# Edits to a minibinder against an enoyl-ACP reductase-like protein

The starting design was a 63-residue minibinder directed at an enoyl-ACP reductase-like protein from Actinomycetes.

Target: MEYRLLDIDFKGVVFTVQKALPLLNDGGSIILNSSSTNAKASDGIGVYAAIKAALRSLARTWASELRDRRIRVNVVSPGVTATPGIDNLAQLLFPGPGSAAKFEEFQISAVPTGRYGTSEEVANAVLFLASDLSSFTTGADIPVDGGINQF

Starting design: MTPEEFKKAMGAKKSKKKKTKDITYLYLEVNGDKYFAGFEGDDLWVVFKISKIPEFLKNVEEQ

Folding the sequences together gives this model.
């Protein structure tokens, strides 16, 4: 499993960026999807977290290497977001009545804003980093994490 | 985030999707801008703002 994550997740991102570079005009934008785990310890997901930290690092290097084309490279780092399949995991950890509510409370207990993020909140950061509204932002990590890494 | 969730979250009206062995590629149009995204399963990896639809997606059916 761990070797598959390195082969699929890390090599897959590098391959995809190489494949997409000819499709970008000068002044283009690349947004890598990292995670709040890129800078905060999380038991049981060490290889995942290491890959997300590697993506954070690659954004800096690629922003430097692609500067003559004025291609910006940035990262979004989502925290805890609502996902499909959450009910199944909730039943595994908190079987019985109120399973989803107990799991949500467990998940958000460390989130200063007190809730899951949404896919729309992540996509809004992606749109900002893709657009000229972020024209002076490159090599950056934009957290969309409800403050989980900030306190 | 699934490709379907990402399409909805971006507000895309047109998309094209192609699954390979390990990677799902998604092309989106949002307010006249073109985007290309790579996924492994339900895990978004990377998004690009692009100028042209990738050649390997030109013959894929729109959704």
């Amino acid at each position: 499993m761990e070797y598959r994550l390195l082969d699929i997740d890390f090599k897959g991102v590098v391959f995809t960026v190489q494949k997409a570079l000819p499709l970008l005009n000068d002044g283009g934008s690349i947004i890598l999807n990292s995670s709040s785990t890129n800078a905060k310890a999380s038991d049981g997901i060490g290889v995942y977290a290491a890959i997300k930290a590697a993506l954070r690092s690659l954004a800096r290097t690629w922003a430097s290497e692609l500067r003559d084309r004025r291609i910006r490279v940035n990262v979004v780092s989502p925290g805890v977001t609502a996902t499909p399949g959450i009910d199944n995991l909730a039943q595994l950890l908190f079987p019985g009545p109120g399973s989803a509510a107990k799991f949500e409370e467990f998940q958000i207990s460390a989130v200063p804003t007190g809730r899951y993020g949404t896919s729309e909140e992540v996509a809004n950061a992606v749109l900002f980093l893709a657009s000229d509204l972020s024209s002076f932002t490159t090599g950056a990590d934009i957290p969309v994490d409800g403050g989980i890494n900030q306190f | 985030m699934t490709p379907e969730e990402f399409k909805k979250a971006m507000g895309a009206k047109k998309s094209k999707k192609k699954k390979t062995k390990d990677i799902t590629y998604l092309y989106l149009e949002v307010n006249g801008d073109k985007y290309f995204a790579g996924f492994e399963g339900d895990d978004l990896w990377v998004v690009f703002k692009i100028s042209k639809i990738p050649e390997f997606l030109k013959n894929v059916e729109e959704q």

The binder's fourth strand paired with target strand S29 to N33 through backbone hydrogen bonds from W45, V47 and K49. Side chains from this strand and the following loop lay against target residues between I8 and N25, while the binder's first helix met the target helix running from S119.

All structures and outcomes here came from computational prediction and may not reflect real binding. Each mutant was built on and compared with the template, meaning the best design up to that point. Residues belong to the binder unless assigned to the target.

## E5->S, F6->Y and F56->L

E5 rested on target P84, F6 grazed target V126, and F56 lay against target K19. This mutant's predicted binding fell far below the template's. S5 and Y6 made only marginal contact, and L56 shifted to target L23. Losing the original packing may have mattered, but no edit was isolated.

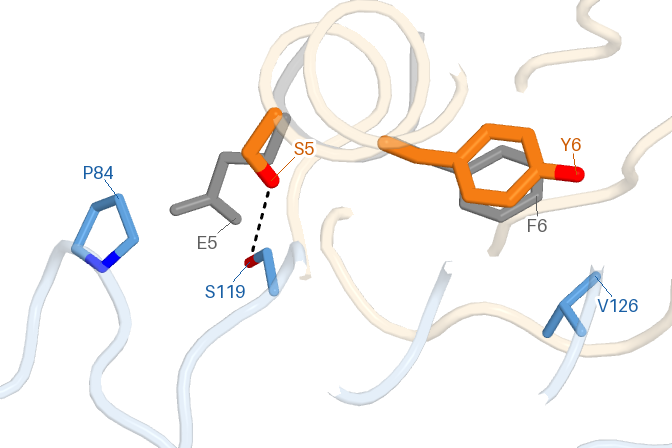
E5->S and F6->Y near target P84, S119 and V126, with old side chains gray, new ones orange and target residues blue. Only one of the repeated predictions is pictured each time, with dashes for its possible hydrogen bonds; the text follows the consensus of the predictions, so the two can differ.

## M1->S, E5->I and K52->D

M1 contacted target S119 and V122, E5 met target P84, and K52 brushed target L23. In the model, the mutant looked like a worse binder than the template. I5 reached target S119, but S1 and D52 had no stable partners. Removing methionine's nonpolar contact possibly contributed.

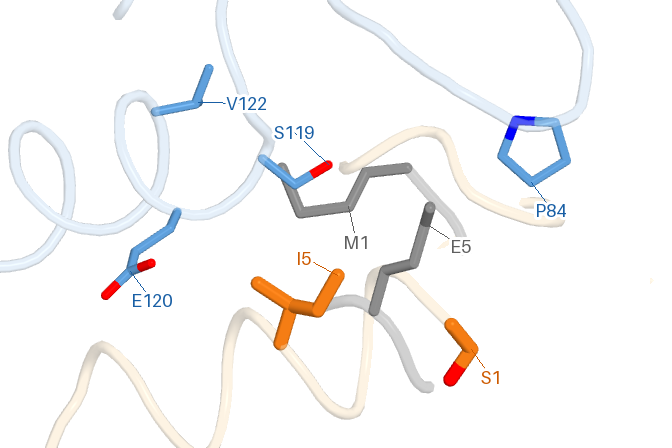
E5->I and M1->S with target P84, S119, E120 and V122.

## F48->V

F48, on the pairing strand, contacted target T16, V17, A20, L24 and I30. The binder bearing F48->V was predicted to outperform the template, and it became the new template. Valine retained target A20, L24 and I30. Elsewhere, I23 gained target G12 and F15, and Y25 gained target K19, although D43 lost its salt bridge to target K52. A compact, branched residue suits a strand and may have let neighboring segments settle against the target helix.

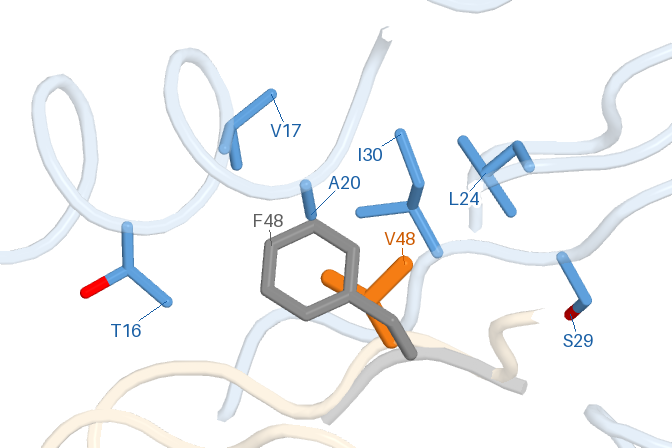
F48->V with target T16, V17, A20, L24 and I30.

## E5->S, A9->Q and D22->I

E5 grazed target A82, P84 and S119, A9 sat against target S119 and E120, and D22 formed a salt bridge with target R4. The computed affinity conferred by these edits trailed the template's. Q9 contacted target E120 and A123, S5 and I22 made little contact, and M10 lost target A123 and V126. The missing ion pair or the disturbed helix packing could have been responsible.

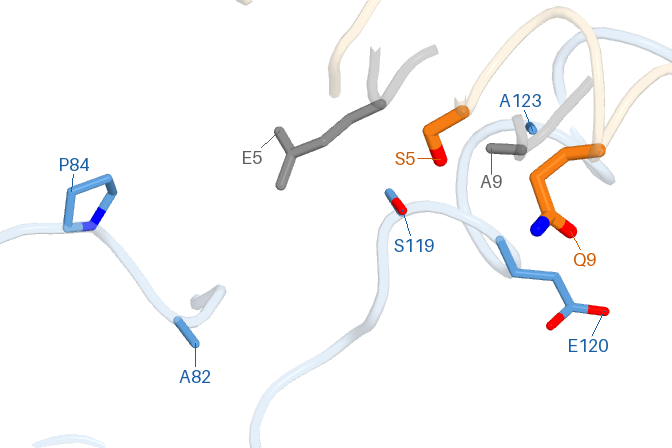
A9->Q and E5->S with target A82, P84, S119, E120 and A123.

## K17->R, Y35->L and F36->L

K17 had no stable target partner. On the third strand, Y35 met target A130, and F36 met target T16, K19 and A20. The predicted effect on binding was favorable, and all three edits entered the template. R17 remained unengaged, L35 only brushed target A130, and L36 kept target T16. Meanwhile, V30, V46 and V47 gained target L127, V13 and I31, respectively. Trimming the aromatic rings perhaps let the sheet fit more closely, though the individual contributions were unresolved.

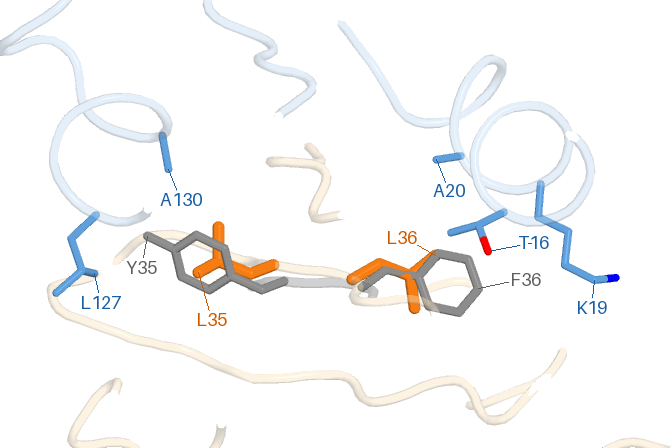
F36->L and Y35->L with target T16, K19, A20, L127 and A130.

## W45->A

From the pairing strand, W45 reached target D9, V13, I51, K52 and L55. The mutant's modelled binding fell short of the template's. Alanine kept only the backbone hydrogen bond to target N33, suggesting that this position also contributed through side-chain packing, which a methyl group could not supply.

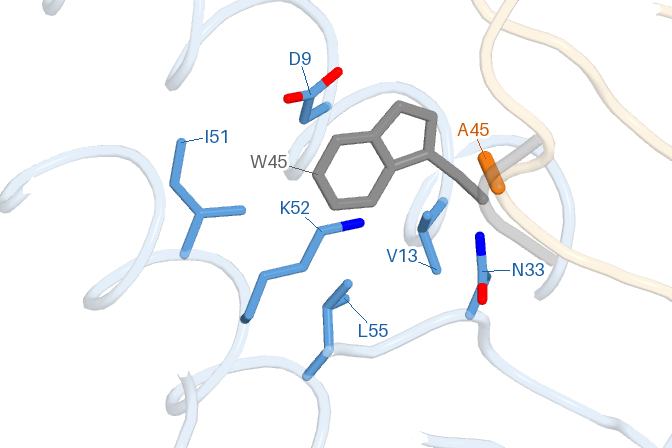
W45->A with target D9, V13, N33, I51, K52 and L55.

## K49->M

K49 paired with the backbone of target S29 and formed a salt bridge with target D132. In the prediction, the mutant looked like a far worse binder than the template. Methionine preserved the contacts with target S29 but lost the salt bridge. Because the two side chains are similar in length, the positive charge was probably what mattered.

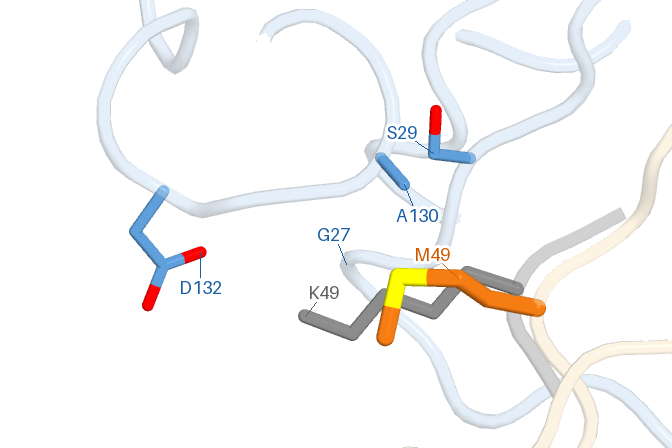
K49->M with target G27, S29, A130 and D132.

## M10->W

M10, in the first helix, lay on target A123, V126 and L127. The binder bearing M10->W was predicted to underperform the template by a wide margin. Tryptophan exchanged target V126 for the polar target N124, and A9 lost target S119. The rigid ring probably fitted this nonpolar patch less well than flexible methionine.

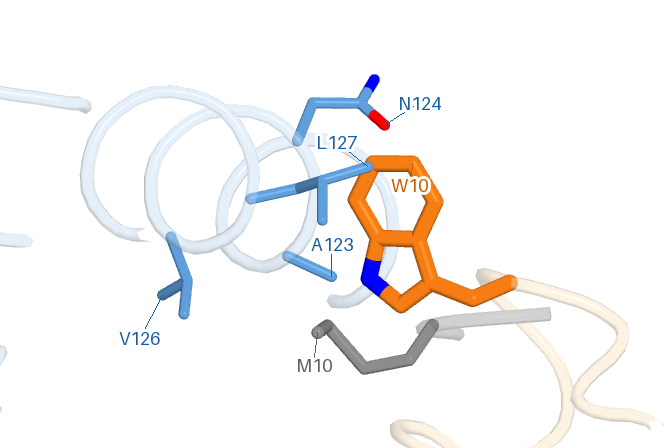
M10->W with target A123, N124, V126 and L127.

## L36->F, E40->Y and V47->D

L36 touched target T16, E40 met target I8, D9 and G12, and V47 lay against target I31 and V126. The expected affinity of this mutant trailed far behind the template's. F36 added target A20 and Y40 hydrogen-bonded to target T16, while D47 kept its backbone pairing but lost its packing on target I31. Placing a charge among nonpolar residues was a likely cost, although V47->D was not tested alone.

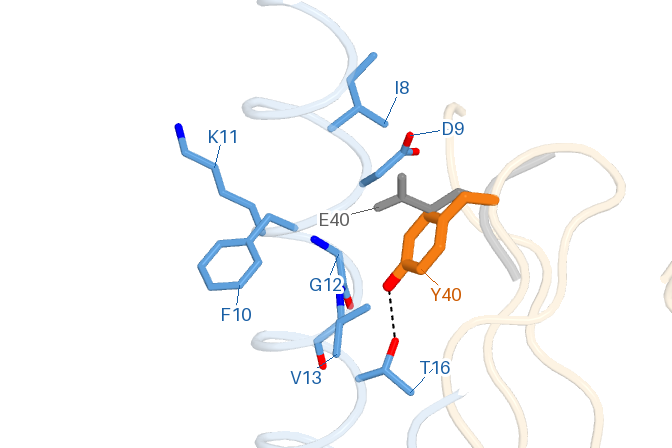
E40->Y with target I8, D9, G12, V13 and T16.

## A9->H, V30->L and S51->Y

A9 met target S119 and E120, V30 touched target L127, and S51 hydrogen-bonded to target L23 and N25. The computed effect on binding was neutral, and the template was retained. H9 hydrogen-bonded to target S119, L30 loosened from target L127, and Y51 lay across target L23 to N25 but lost the hydrogen bond to the latter. Gains and losses may have cancelled.

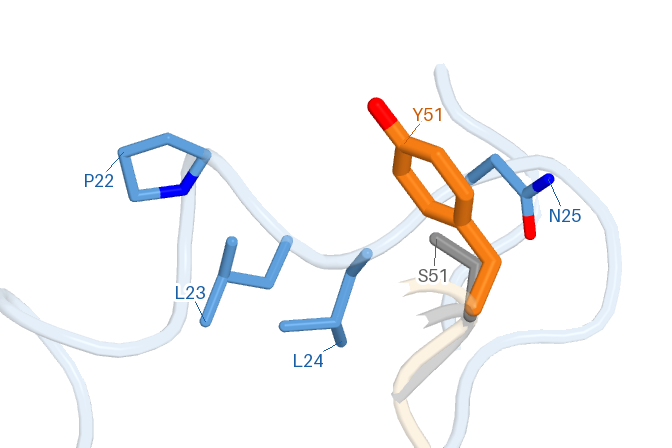
S51->Y with target P22, L23, L24 and N25.

## E5->L, L44->E and W45->V

E5 hydrogen-bonded to target S119. L44 and W45 both bonded to target N33 through their backbones, and the tryptophan ring contacted target residues including V13, I51 and L55. The mutant's predicted binding was far weaker than the template's. It could not be placed reliably on the target, so no new contacts were available to explain the result.

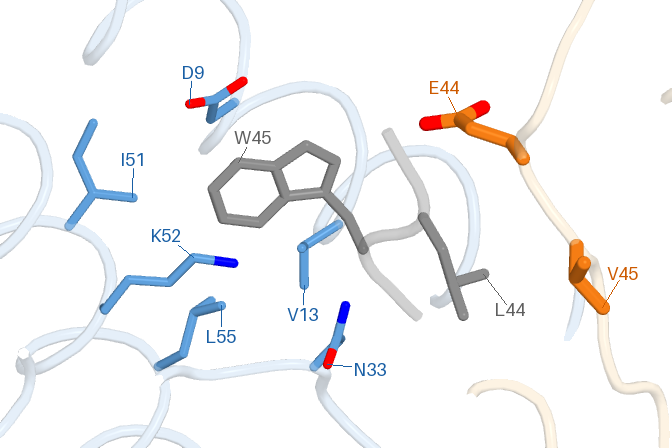
W45->V and L44->E, overlaid on the template's pose, with target D9, V13, N33, I51, K52 and L55.

## R17->K, L36->F and V48->F

These edits restored starting residues. R17 had no stable partner, L36 touched target T16, and V48 met target A20, L24 and I30. As modelled, the mutant looked like a poorer binder than the template. F48 regained target T16 and V17, and F36 moved to target A20, but I23 and Y25 lost contacts on that helix. This supported the inference that bulky rings held neighboring segments away.

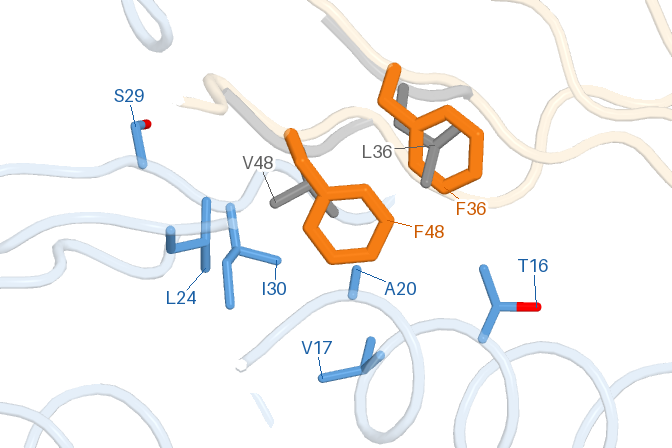
V48->F and L36->F with target T16, V17, A20, L24 and I30.

## A9->S

A9 sat against target S119 and E120. The binder bearing A9->S was predicted to perform like the template, which was kept. Serine still contacted target S119, suggesting that a small polar group was tolerated beside these polar residues.

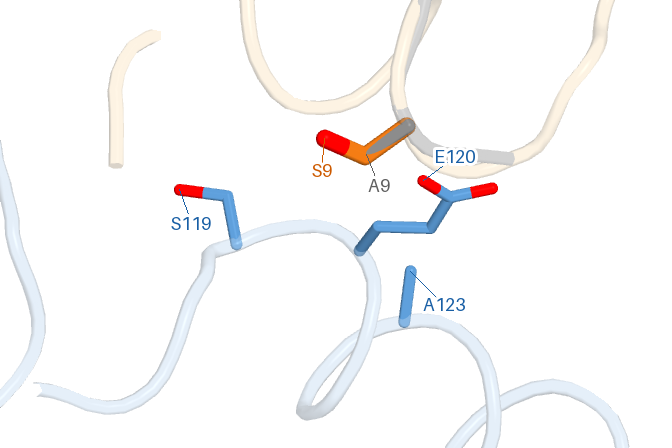
A9->S with target S119, E120 and A123.

## I50->A

I50, just beyond the pairing strand, rested on target A20 and L23. The predicted affinity conferred by I50->A was far below the template's. Alanine only skimmed target L23 and L24, and Y25, L36 and V46 lost contacts along the same target helix. Isoleucine probably served as a hydrophobic anchor for this end of the strand.

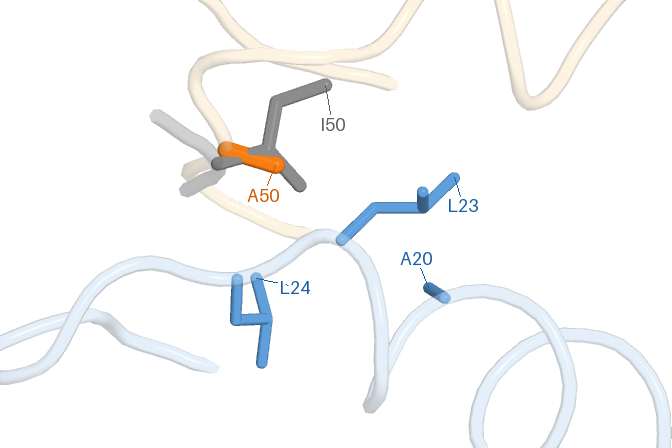
I50->A with target A20, L23 and L24.

## I50->T

The same isoleucine, lying on target A20 and L23, was changed to threonine. The modelled effect on binding was unfavorable. T50 held target L23 but not target A20. Its branched shape may have preserved some anchoring, consistent with a milder penalty than alanine's, but it offered less nonpolar surface than isoleucine.

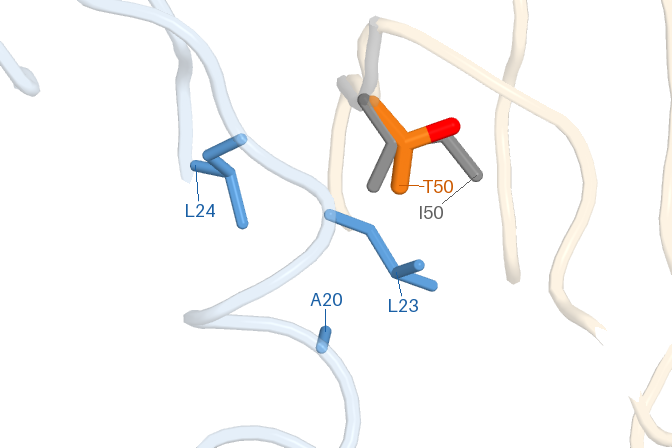
I50->T with target A20, L23 and L24.

## A9->E, L36->F and V46->L

A9 met target S119 and E120, L36 touched target T16, and V46 contacted target V13, T16 and L32. In computed binding, the mutant underperformed the template. E9 sat near the like charge of target E120, F36 scarcely reached target T16, and L46 kept valine's partners. I23 and Y25 again lost contacts. Repulsion, added bulk or both could have accounted for the decline.

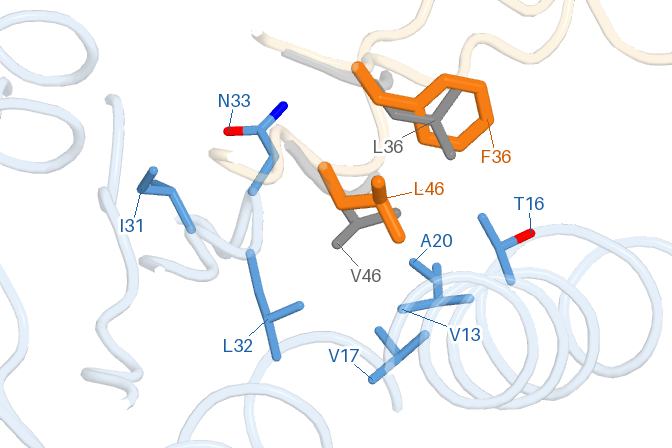
V46->L and L36->F with target V13, T16, A20 and L32.

## I23->S, E40->D and W45->V

I23 lay on target G12 and F15, E40 met target I8, D9 and G12, and W45 spanned target D9, V13, I51, K52 and L55. The mutant looked neither better nor worse than the template in predicted binding and was not carried forward. S23 made little contact, D40 hydrogen-bonded to the backbone of target D9 and G12, and V45 contacted target G12 and V13 while remaining paired. Valine may have supplied packing that alanine lacked, so tryptophan appeared dispensable in this combination.

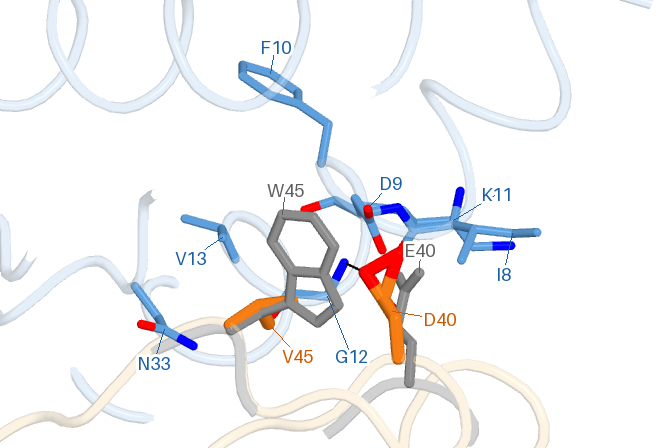
W45->V and E40->D with target I8, D9, G12, V13 and N33.

## D33->W, I50->T and S51->Q

D33 grazed target S131, I50 rested on target A20 and L23, and S51 hydrogen-bonded to target L23 and N25. The binder bearing these edits was expected to underperform the template. W33 settled on target L127 and S131, and Q51 kept both partners, but T50 lost target A20 and K49 lost its salt bridge to target D132. Both losses echoed earlier single edits and plausibly outweighed the new packing.

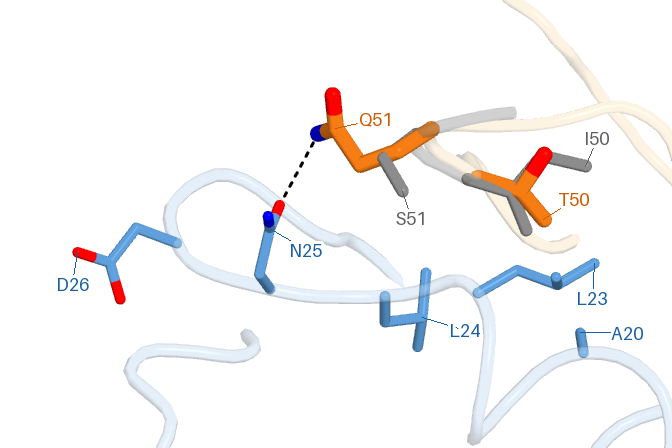
S51->Q and I50->T with target A20, L23, L24 and N25.

## M10->S, L36->N and E40->D

M10 covered target A123, V126 and L127, L36 touched target T16, and E40 met target I8, D9 and G12. The modelled affinity conferred by these edits trailed the template's. S10 retained only target L127, N36 had no stable partner, and D40 packed only against target I8. Replacing two hydrophobic side chains with polar ones was a plausible cause, though the edits were not separated.

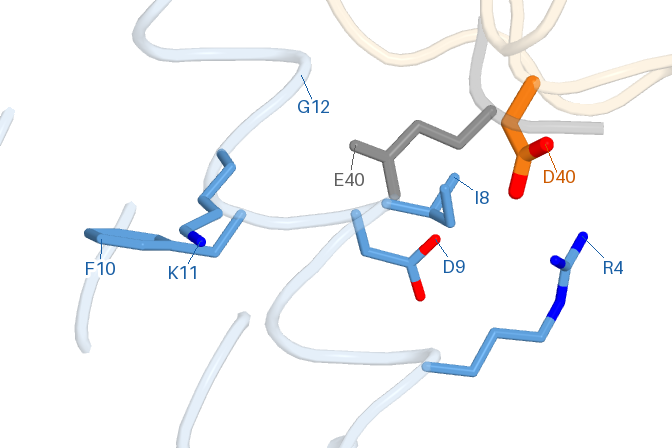
E40->D with target R4, I8, D9 and G12.

## The resulting design and the target's preferences

The best design overall carried K17->R, Y35->L, F36->L and F48->V. It was predicted to bind far better than the starting design, and its interface was modelled with confidence.

Final design: MTPEEFKKAMGAKKSKRKKTKDITYLYLEVNGDKLLAGFEGDDLWVVVKISKIPEFLKNVEEQ

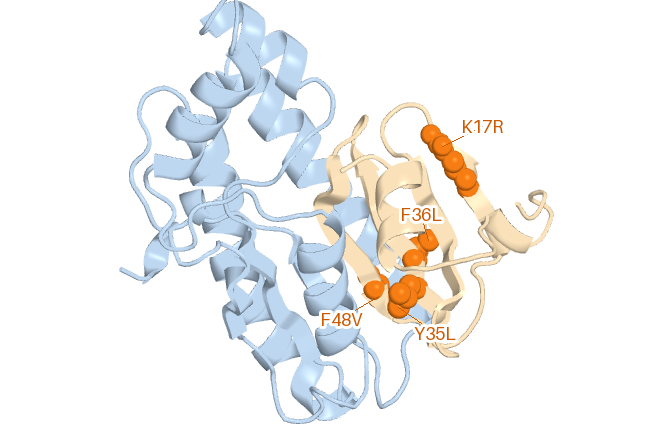
The final complex, with the target pale blue, the binder pale orange and side chains that differ from the start shown as orange spheres.

The predictions favored a binder strand paired with target S29 to N33 and carrying nonpolar side chains at positions 45 to 48. Valine was preferred to phenylalanine at 48, while 45 accepted tryptophan or, in one combination, valine. Single edits most strongly supported a positive charge at 49 facing target D132, a hydrophobe the size of isoleucine at 50 against target A20 and L23, and flexible methionine at 10 on target A123, V126 and L127. Leucines at 35 and 36 were favored as part of a group of edits, and positions 9 and 51 tolerated some variation.

The predictions argued against alanine at 45, smaller or more polar residues at 50, loss of the charge at 49, and large rings at 10 or 48. With less certainty, because other edits accompanied them, they also disfavored phenylalanine at 36 and acidic residues at 47, beside target V126, or at 9, beside target E120.